# A nanobody against the middle domain of a fatty acid kinase subunit A-like protein

A site that mixes apolar side chains with charged groups and exposed backbone poses a double problem: a binder must cover the apolar surface while replacing the hydrogen bonds that polar groups lose with water. The target here, a fatty acid kinase subunit A-like middle domain-containing protein from unclassified Candidatus Omnitrophota, presented such a site across a helix and neighbouring strands. The binder was a 113-residue nanobody.

Target sequence: MITKYALEFILHSKDSSPEIIKNSLAEFGNGLVVSLDSTQKENCNYRVSMITEDPTLVFDLCSQLGRIRSVKVQEAVV

Starting nanobody: QVQLQESGGGLVQPGGSLRLSCAASGTIDDFDFMGWYRQAPGKERELVASIFSGDRAIYAESVEGRFTISRDNVKNTLYLQMNSLKPEDTAMYYCRDFESGSWGQGTQVTVSS

The two are predicted to dock like this:
Amino acid sequence: MITKYALEFILHSKDSSPEIIKNSLAEFGNGLVVSLDSTQKENCNYRVSMITEDPTLVFDLCSQLGRIRSVKVQEAVV
Amino acid sequence: QVQLQESGGGLVQPGGSLRLSCAASGTIDDFDFMGWYRQAPGKERELVASIFSGDRAIYAESVEGRFTISRDNVKNTLYLQMNSLKPEDTAMYYCRDFESGSWGQGTQVTVSS
Repeated sequence: MITKYALEFILHSKDSSPEIIKNSLAEFGNGLVVSLDSTQKENCNYRVSMITEDPTLVFDLCSQLGRIRSVKVQEAVV
Repeated sequence: QVQLQESGGGLVQPGGSLRLSCAASGTIDDFDFMGWYRQAPGKERELVASIFSGDRAIYAESVEGRFTISRDNVKNTLYLQMNSLKPEDTAMYYCRDFESGSWGQGTQVTVSS
């Protein structure tokens, strides 16, 4: 059984959009949701949630798009 | 402004161990999400270990079981304990704070007999 992880985090990225983020992450997980985080003061903050087998790859990809904070990671029941 | 300073690199024989440190300072809210990257000659930089809230850690497959990331929140210091080192682990190792985007200057690890 391959361990899957439920990720949630805030991505701050000035040169991005929900579609760009979704396209970058689509191959690396399921249940991908990207939305603009209206609770933040800047319009460049995106809330990202997904299920993935490789959180390290997701974090590496997202770090190239911007800055990451508010990370929550849980092992997911498959 | 966040400043990061790595230390602890060096030359070690295969099978050996090293412990890297990253001292963090500056104007910060917290160091919730930090990680260690490495870059071998001629290769792209790769994230090998990350640590986040509750001191939970995630590792790249290539280092899992051999490397341990940890931190001391009182000293604002991030650690990477590297055991069972292989020649493939030879690289410049960098500490990163993901929220600020700040990088350290790097510390060289060389694994050679």

All structures and binding changes were computed rather than measured, and reflect how favourably each modelled interface was judged. Each round altered the baseline, the best design up to that point. Numbering is sequential along each chain, not by an antibody scheme, and residues belong to the binder unless assigned to the target.

## 1. F98M+E99K

Adding F98M+E99K to the starting nanobody was predicted to make binding far weaker. In CDR3, Phe98 had rested against target Ser63 and Ile68, sharing a backbone hydrogen bond with the latter, while Glu99 lay against target Arg69. The variant could not be placed reliably. Losing the ring and bringing lysine near an arginine were both plausible costs.

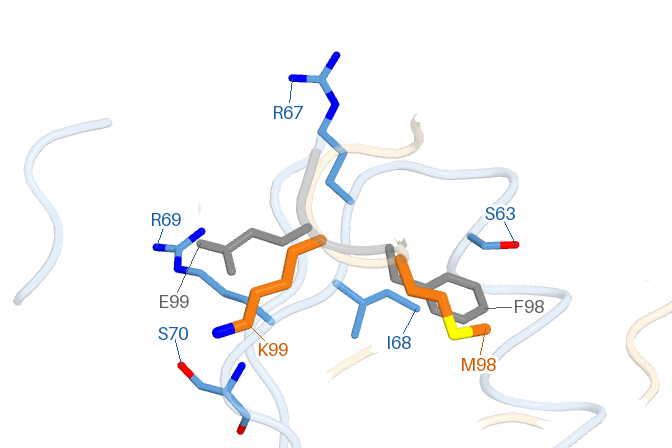
F98M+E99K laid onto the earlier pose, with old side chains gray, new ones orange, and target Ser63 and Arg67 to Ser70 blue. Here and below, any dashes link polar atoms that lie close in one sampled model; some don't hold up in repeat predictions, and the text doesn't count them.

## 2. S50V+F52L

Upon S50V+F52L, the modelled complex formed more readily. In CDR2, Ser50 had only grazed target Phe59, whereas valine packed against the ring, an apolar pairing that may explain the gain. Leu52 kept the contacts that phenylalanine had made with target Val71 and Val73, although Ile58 lost target Tyr5. This variant became the baseline.

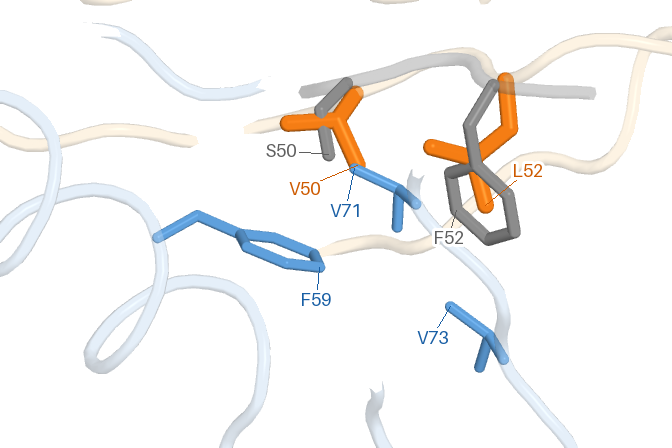
S50V+F52L beside target Phe59, Val71 and Val73.

## 3. F33L+R56Y

The F33L+R56Y variant was predicted to engage the target more strongly than the baseline did. Leu33 in CDR1 met the same hydrophobic cluster as phenylalanine had: target Phe59, Ile68 and Val71. In CDR2, Tyr56 packed against target Val73, replacing the arginine's hydrogen bond to that residue's backbone. Asp32 also gained contact with target Arg69 and a hydrogen bond to the backbone of target Ser70, perhaps because leucine let CDR1 settle closer. Both substitutions were carried forward.

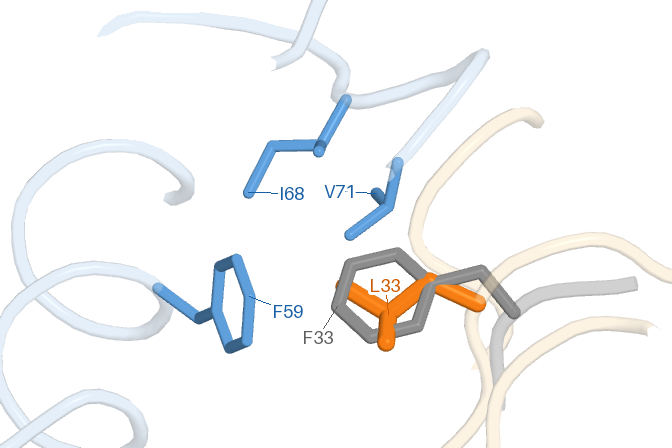
F33L beside target Phe59, Ile68 and Val71.

## 4. L33V+L52F

Adding L33V+L52F was expected to weaken binding greatly. The two leucines had together covered target Phe59, Ile68, Val71 and Val73, and their replacement left no dependable pose. Valine may have been too short at position 33, though its effect could not be separated from that of the returning Phe52. The baseline stood.

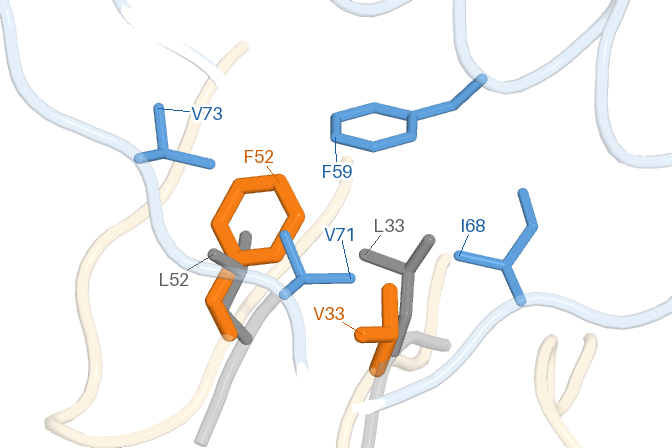
L33V+L52F with target Phe59, Ile68, Val71 and Val73.

## 5. D32H+S100D

Upon D32H+S100D, the complex was predicted to form less readily. His32 made no lasting contact where aspartate had touched target Arg69 and bonded to the backbone of target Ser70. Asp100 lost the backbone hydrogen bond between Ser100 and target Arg67, and scarcely reached that arginine despite their opposite charges. Neither substitution was kept.

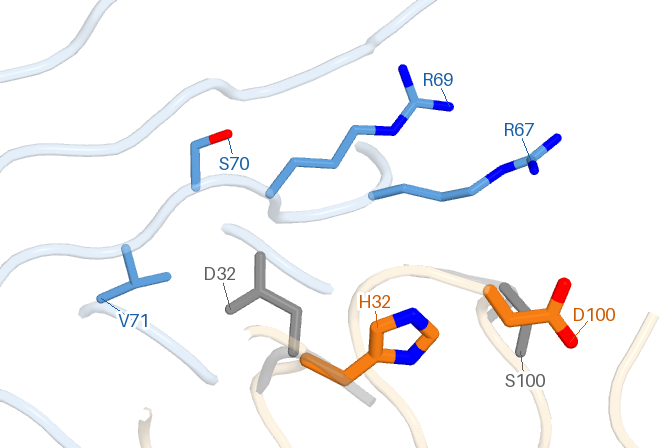
D32H+S100D near target Arg67, Arg69, Ser70 and Val71.

## 6. L33V+I58H

The L33V+I58H variant engaged the target far less strongly than the baseline in the prediction. Val33 retained target Val71 but lost target Phe59 and Ile68, consistent with insufficient reach. In CDR2, His58 kept target Pro55 and exchanged target Val73 for Tyr5. Phe98 picked up target Phe59, evidently without making good the losses, and the variant was discarded.

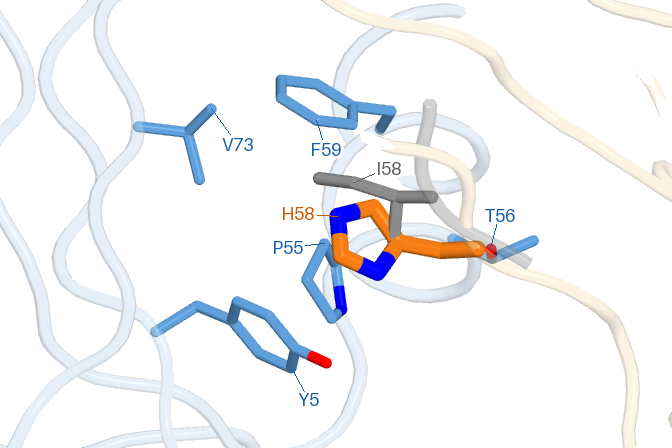
I58H among target Tyr5, Pro55, Thr56, Phe59 and Val73.

## 7. L52M+S100H

Adding L52M+S100H left predicted binding about the same. Met52 stayed on target Val73 and traded target Val71 for Phe59, one apolar partner for another. His100 preserved the hydrogen bond to target Arg67, which used the binder's backbone and so did not require serine. The baseline was retained.

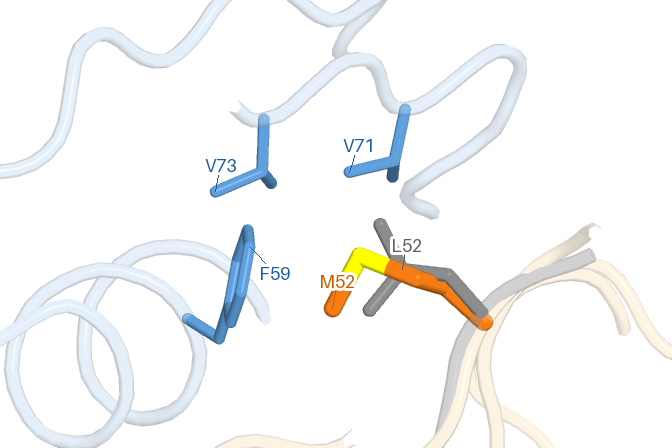
L52M beside target Phe59, Val71 and Val73.

## 8. V50E+Y56P

Upon V50E+Y56P, the computed complex formed far less readily. Val50 had lain against target Phe59 and Tyr56 against target Val73, but the variant had no trustworthy placement and was dropped. Burying glutamate against an aromatic ring would probably be costly, while proline removed a broad side chain and may have distorted CDR2.

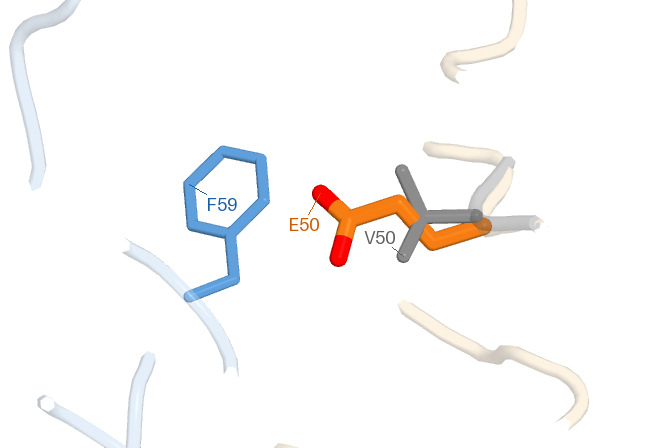
V50E laid onto the earlier pose beside target Phe59.

## 9. I58R+S100Y

The I58R+S100Y variant was expected to engage the target less strongly than the baseline did. Arg58 touched and hydrogen-bonded to target Tyr5 but gave up isoleucine's apolar contacts with target Pro55 and Val73. Tyr100 lost the backbone bond to target Arg67. Elsewhere, Phe98 gained target Phe59 and Asp32 lost target Arg69. The losses apparently outweighed the gains, and the baseline stood.

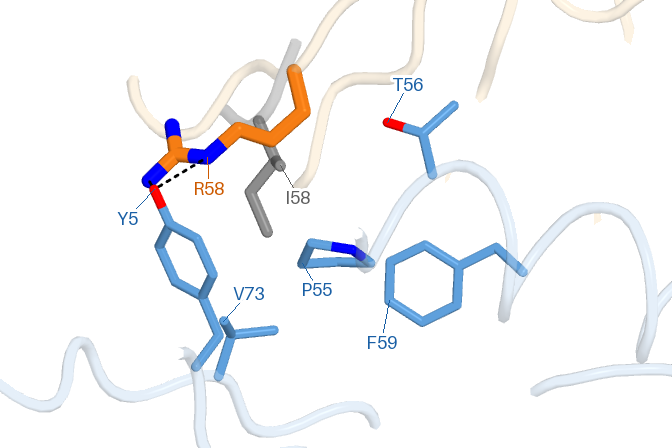
I58R among target Tyr5, Pro55, Thr56, Phe59 and Val73.

## 10. D32E+L33I

Adding D32E+L33I made modelled binding weaker. Glu32 had aspartate's charge but held neither target Arg69 nor Ser70. Ile33 kept target Ile68 and Val71 while exchanging target Phe59 for Arg69, and Phe98 lost its backbone bond to target Ile68. Length and branching thus seemed to matter in CDR1 even when chemical character was conserved. Neither change was kept.

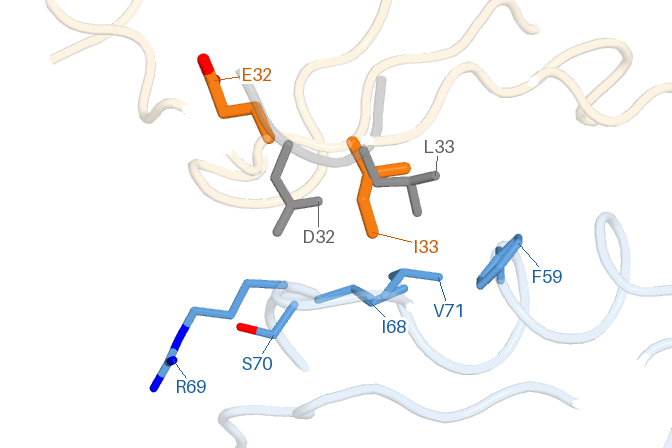
D32E+L33I with target Phe59 and Ile68 to Val71.

## 11. F98L+S100D

Upon F98L+S100D, the complex was predicted to form much less readily. Leu98 merely brushed target Ile68, and Asp100 target Arg67, with both backbone hydrogen bonds gone. Asp32 also lost target Arg69 and its bond to target Ser70, and Leu33 lost target Phe59, suggesting that CDR3 helped to position CDR1. The variant was set aside.

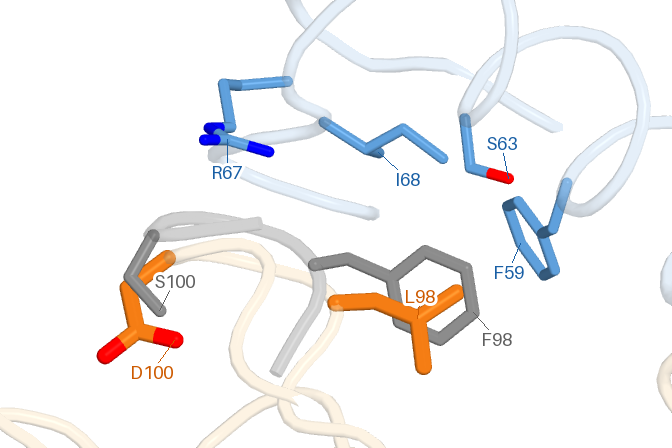
F98L+S100D near target Phe59, Ser63, Arg67 and Ile68.

## 12. L33E+Y56V

The L33E+Y56V variant was computed to engage the target far less strongly than the baseline did. No reliable pose emerged, so any explanation rests on the old contacts. Glutamate would bring a charge among target Phe59, Ile68 and Val71, and valine would offer target Val73 less surface than tyrosine had. The baseline was unchanged.

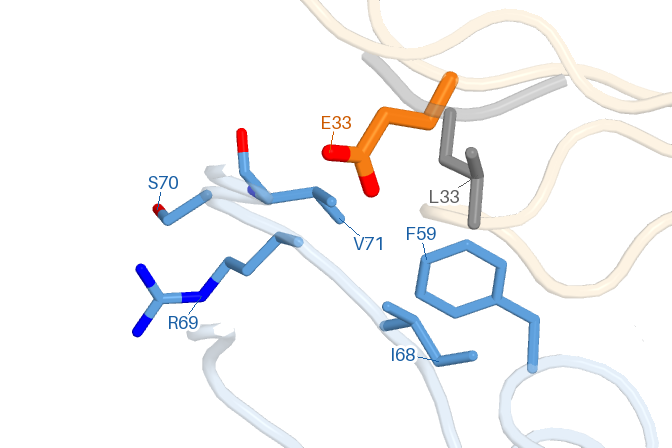
L33E laid onto the earlier pose near target Phe59 and Ile68 to Val71.

## 13. L52F+I58L

Adding L52F+I58L was predicted to weaken binding. Phe52 touched target Val71 and Val73 as leucine had, while Leu58 kept target Pro55 but moved from target Val73 to Tyr5. Asp32 lost target Arg69. Since both positions stayed hydrophobic, the cost probably lay in shape. The pair was not adopted.

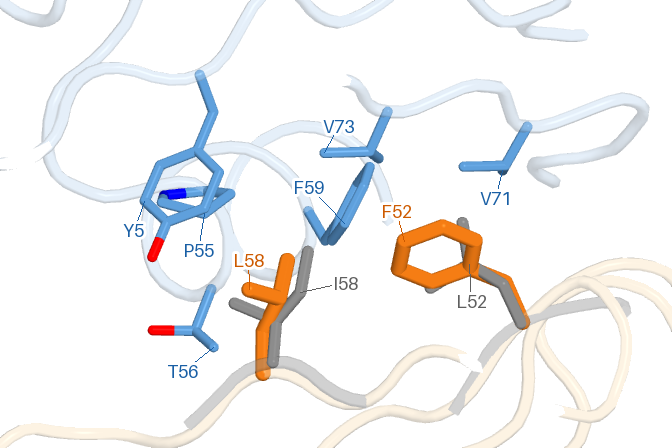
L52F+I58L with target Tyr5, Pro55, Phe59, Val71 and Val73.

## 14. G54D+Y59N

Upon G54D+Y59N, the modelled complex formed more readily. Both CDR2 positions were peripheral: neither glycine nor aspartate at position 54 made steady contact, and Asn59, like tyrosine before it, only skimmed target Thr56. The contacts did not explain the improvement. Both substitutions entered the baseline.

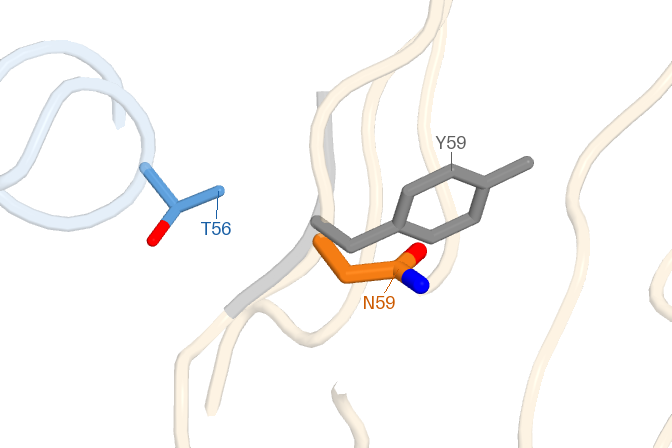
Y59N beside target Thr56.

## 15. L52W+F98M

The L52W+F98M variant was predicted to engage the target far less strongly than the new baseline did. It could not be positioned with confidence and was discarded. Tryptophan may have crowded target Val71 and Val73, where leucine had fitted, while methionine removed the ring from target Ser63 and Ile68, as in round 1.

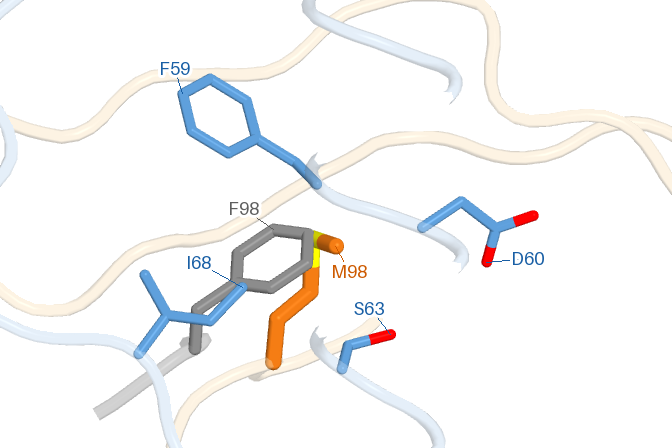
F98M near target Phe59, Asp60, Ser63 and Ile68.

## 16. F98E+E99N

Adding F98E+E99N made computed binding far weaker. Glu98 kept the backbone bond to target Ile68 but lost the ring's packing against target Ser63 and Ile68, suggesting that this bond alone was insufficient. Glu99 had by now formed its own backbone bond to target Ile68 and lay against target Arg69, whereas asparagine only grazed that stretch. Framework Tyr37 also lost its hydrogen bond and contact with target Asp60. The baseline stood.

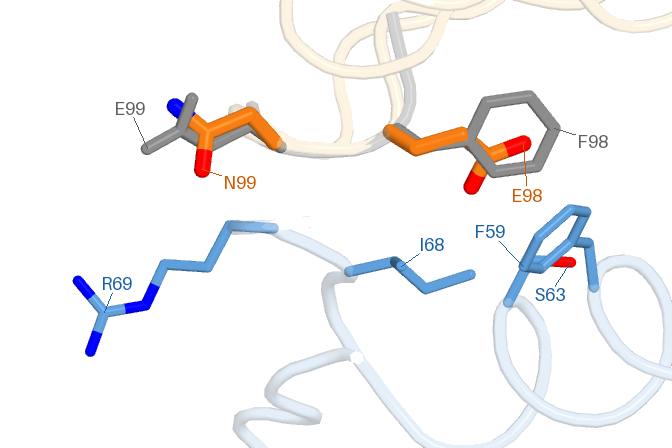
F98E+E99N with target Phe59, Ser63, Ile68 and Arg69.

## 17. L33N+L52V

Upon L33N+L52V, the complex was expected to form far less readily. Polar Asn33 retained only Val71 of the target's hydrophobic cluster, and Asp32 lost target Arg69 and its bonds to the backbone of target Ser70 and Val71. Val52 added target Phe59 and Ser53 gained a bond to the backbone of target Val71, so CDR1 was the likelier source of the decline. Neither substitution was retained.

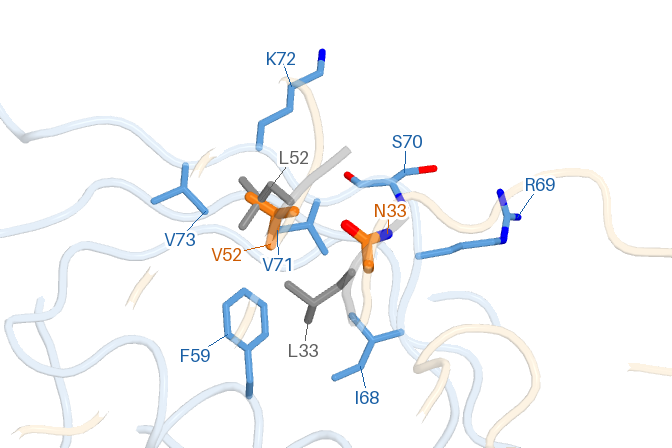
L33N+L52V beside target Phe59 and Ile68 to Val73.

## 18. S100K+G101W

The S100K+G101W variant was predicted to engage the target less strongly than the baseline did. Trp101 packed against target Gly66 and Arg67, where glycine had hardly touched the arginine. However, Lys100 lost the backbone bond to target Arg67, possibly through charge repulsion, and Glu99 lost its bond to target Ile68. The baseline was kept.

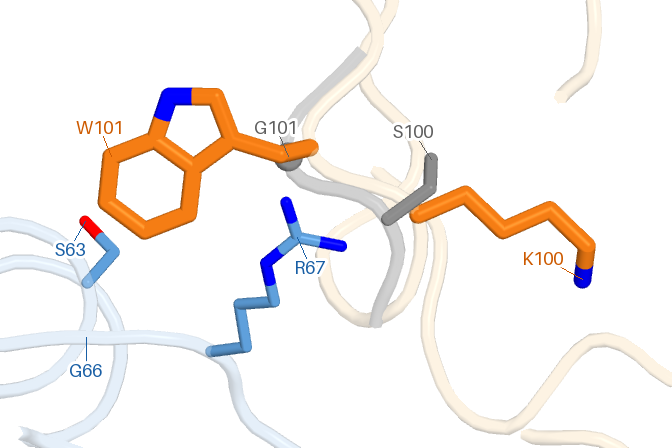
S100K+G101W near target Ser63, Gly66 and Arg67.

## The resulting design and what the target favours

The best design came from round 14 and combined S50V+F52L, F33L+R56Y and G54D+Y59N. Its predicted binding was far better than that of the starting nanobody, with moderate confidence in the modelled interface.

Final nanobody: QVQLQESGGGLVQPGGSLRLSCAASGTIDDFDLMGWYRQAPGKERELVAVILSDDYAINAESVEGRFTISRDNVKNTLYLQMNSLKPEDTAMYYCRDFESGSWGQGTQVTVSS

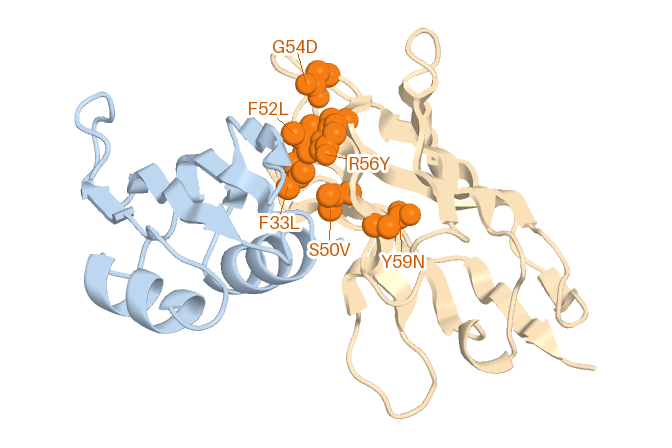
The final complex, with the target pale blue, the binder pale orange and side chains that differ from the start as orange spheres.

Because substitutions always came in pairs, preferences at single positions remain inferences. The predictions favoured an apolar centre, with Leu33 on target Phe59, Ile68 and Val71, Val50 on target Phe59, and Leu52 on target Val71 and Val73, although methionine seemed tolerable at position 52. Ile58 covered target Tyr5, Pro55 and Val73 in the final model, while Tyr56 met target Tyr5 and Val73 and hydrogen-bonded to target Glu75. Phe98 supplied a ring against target Ser63 and Ile68, and every variant lacking it fared far worse.

Around this centre, the predictions favoured closely fitted hydrogen bonds. The short Asp32 reached the backbone of target Ser70 and Val71, and the backbone of residues 98 to 100 held target Ile68 and Arg67, with serine or histidine at position 100. On the target's helix, Tyr37 bonded to target Asp60 and Ser63, Arg96 bonded to target Ser63, and Leu47 covered target Thr56 and Asp60, though these three binder positions were never varied.

The predictions disfavoured charged or polar residues at positions 33, 50, 58 and 98, β-branching at position 33, large aromatics at position 52, and changes that loosened the hydrogen bonds along target Arg67 to Val71.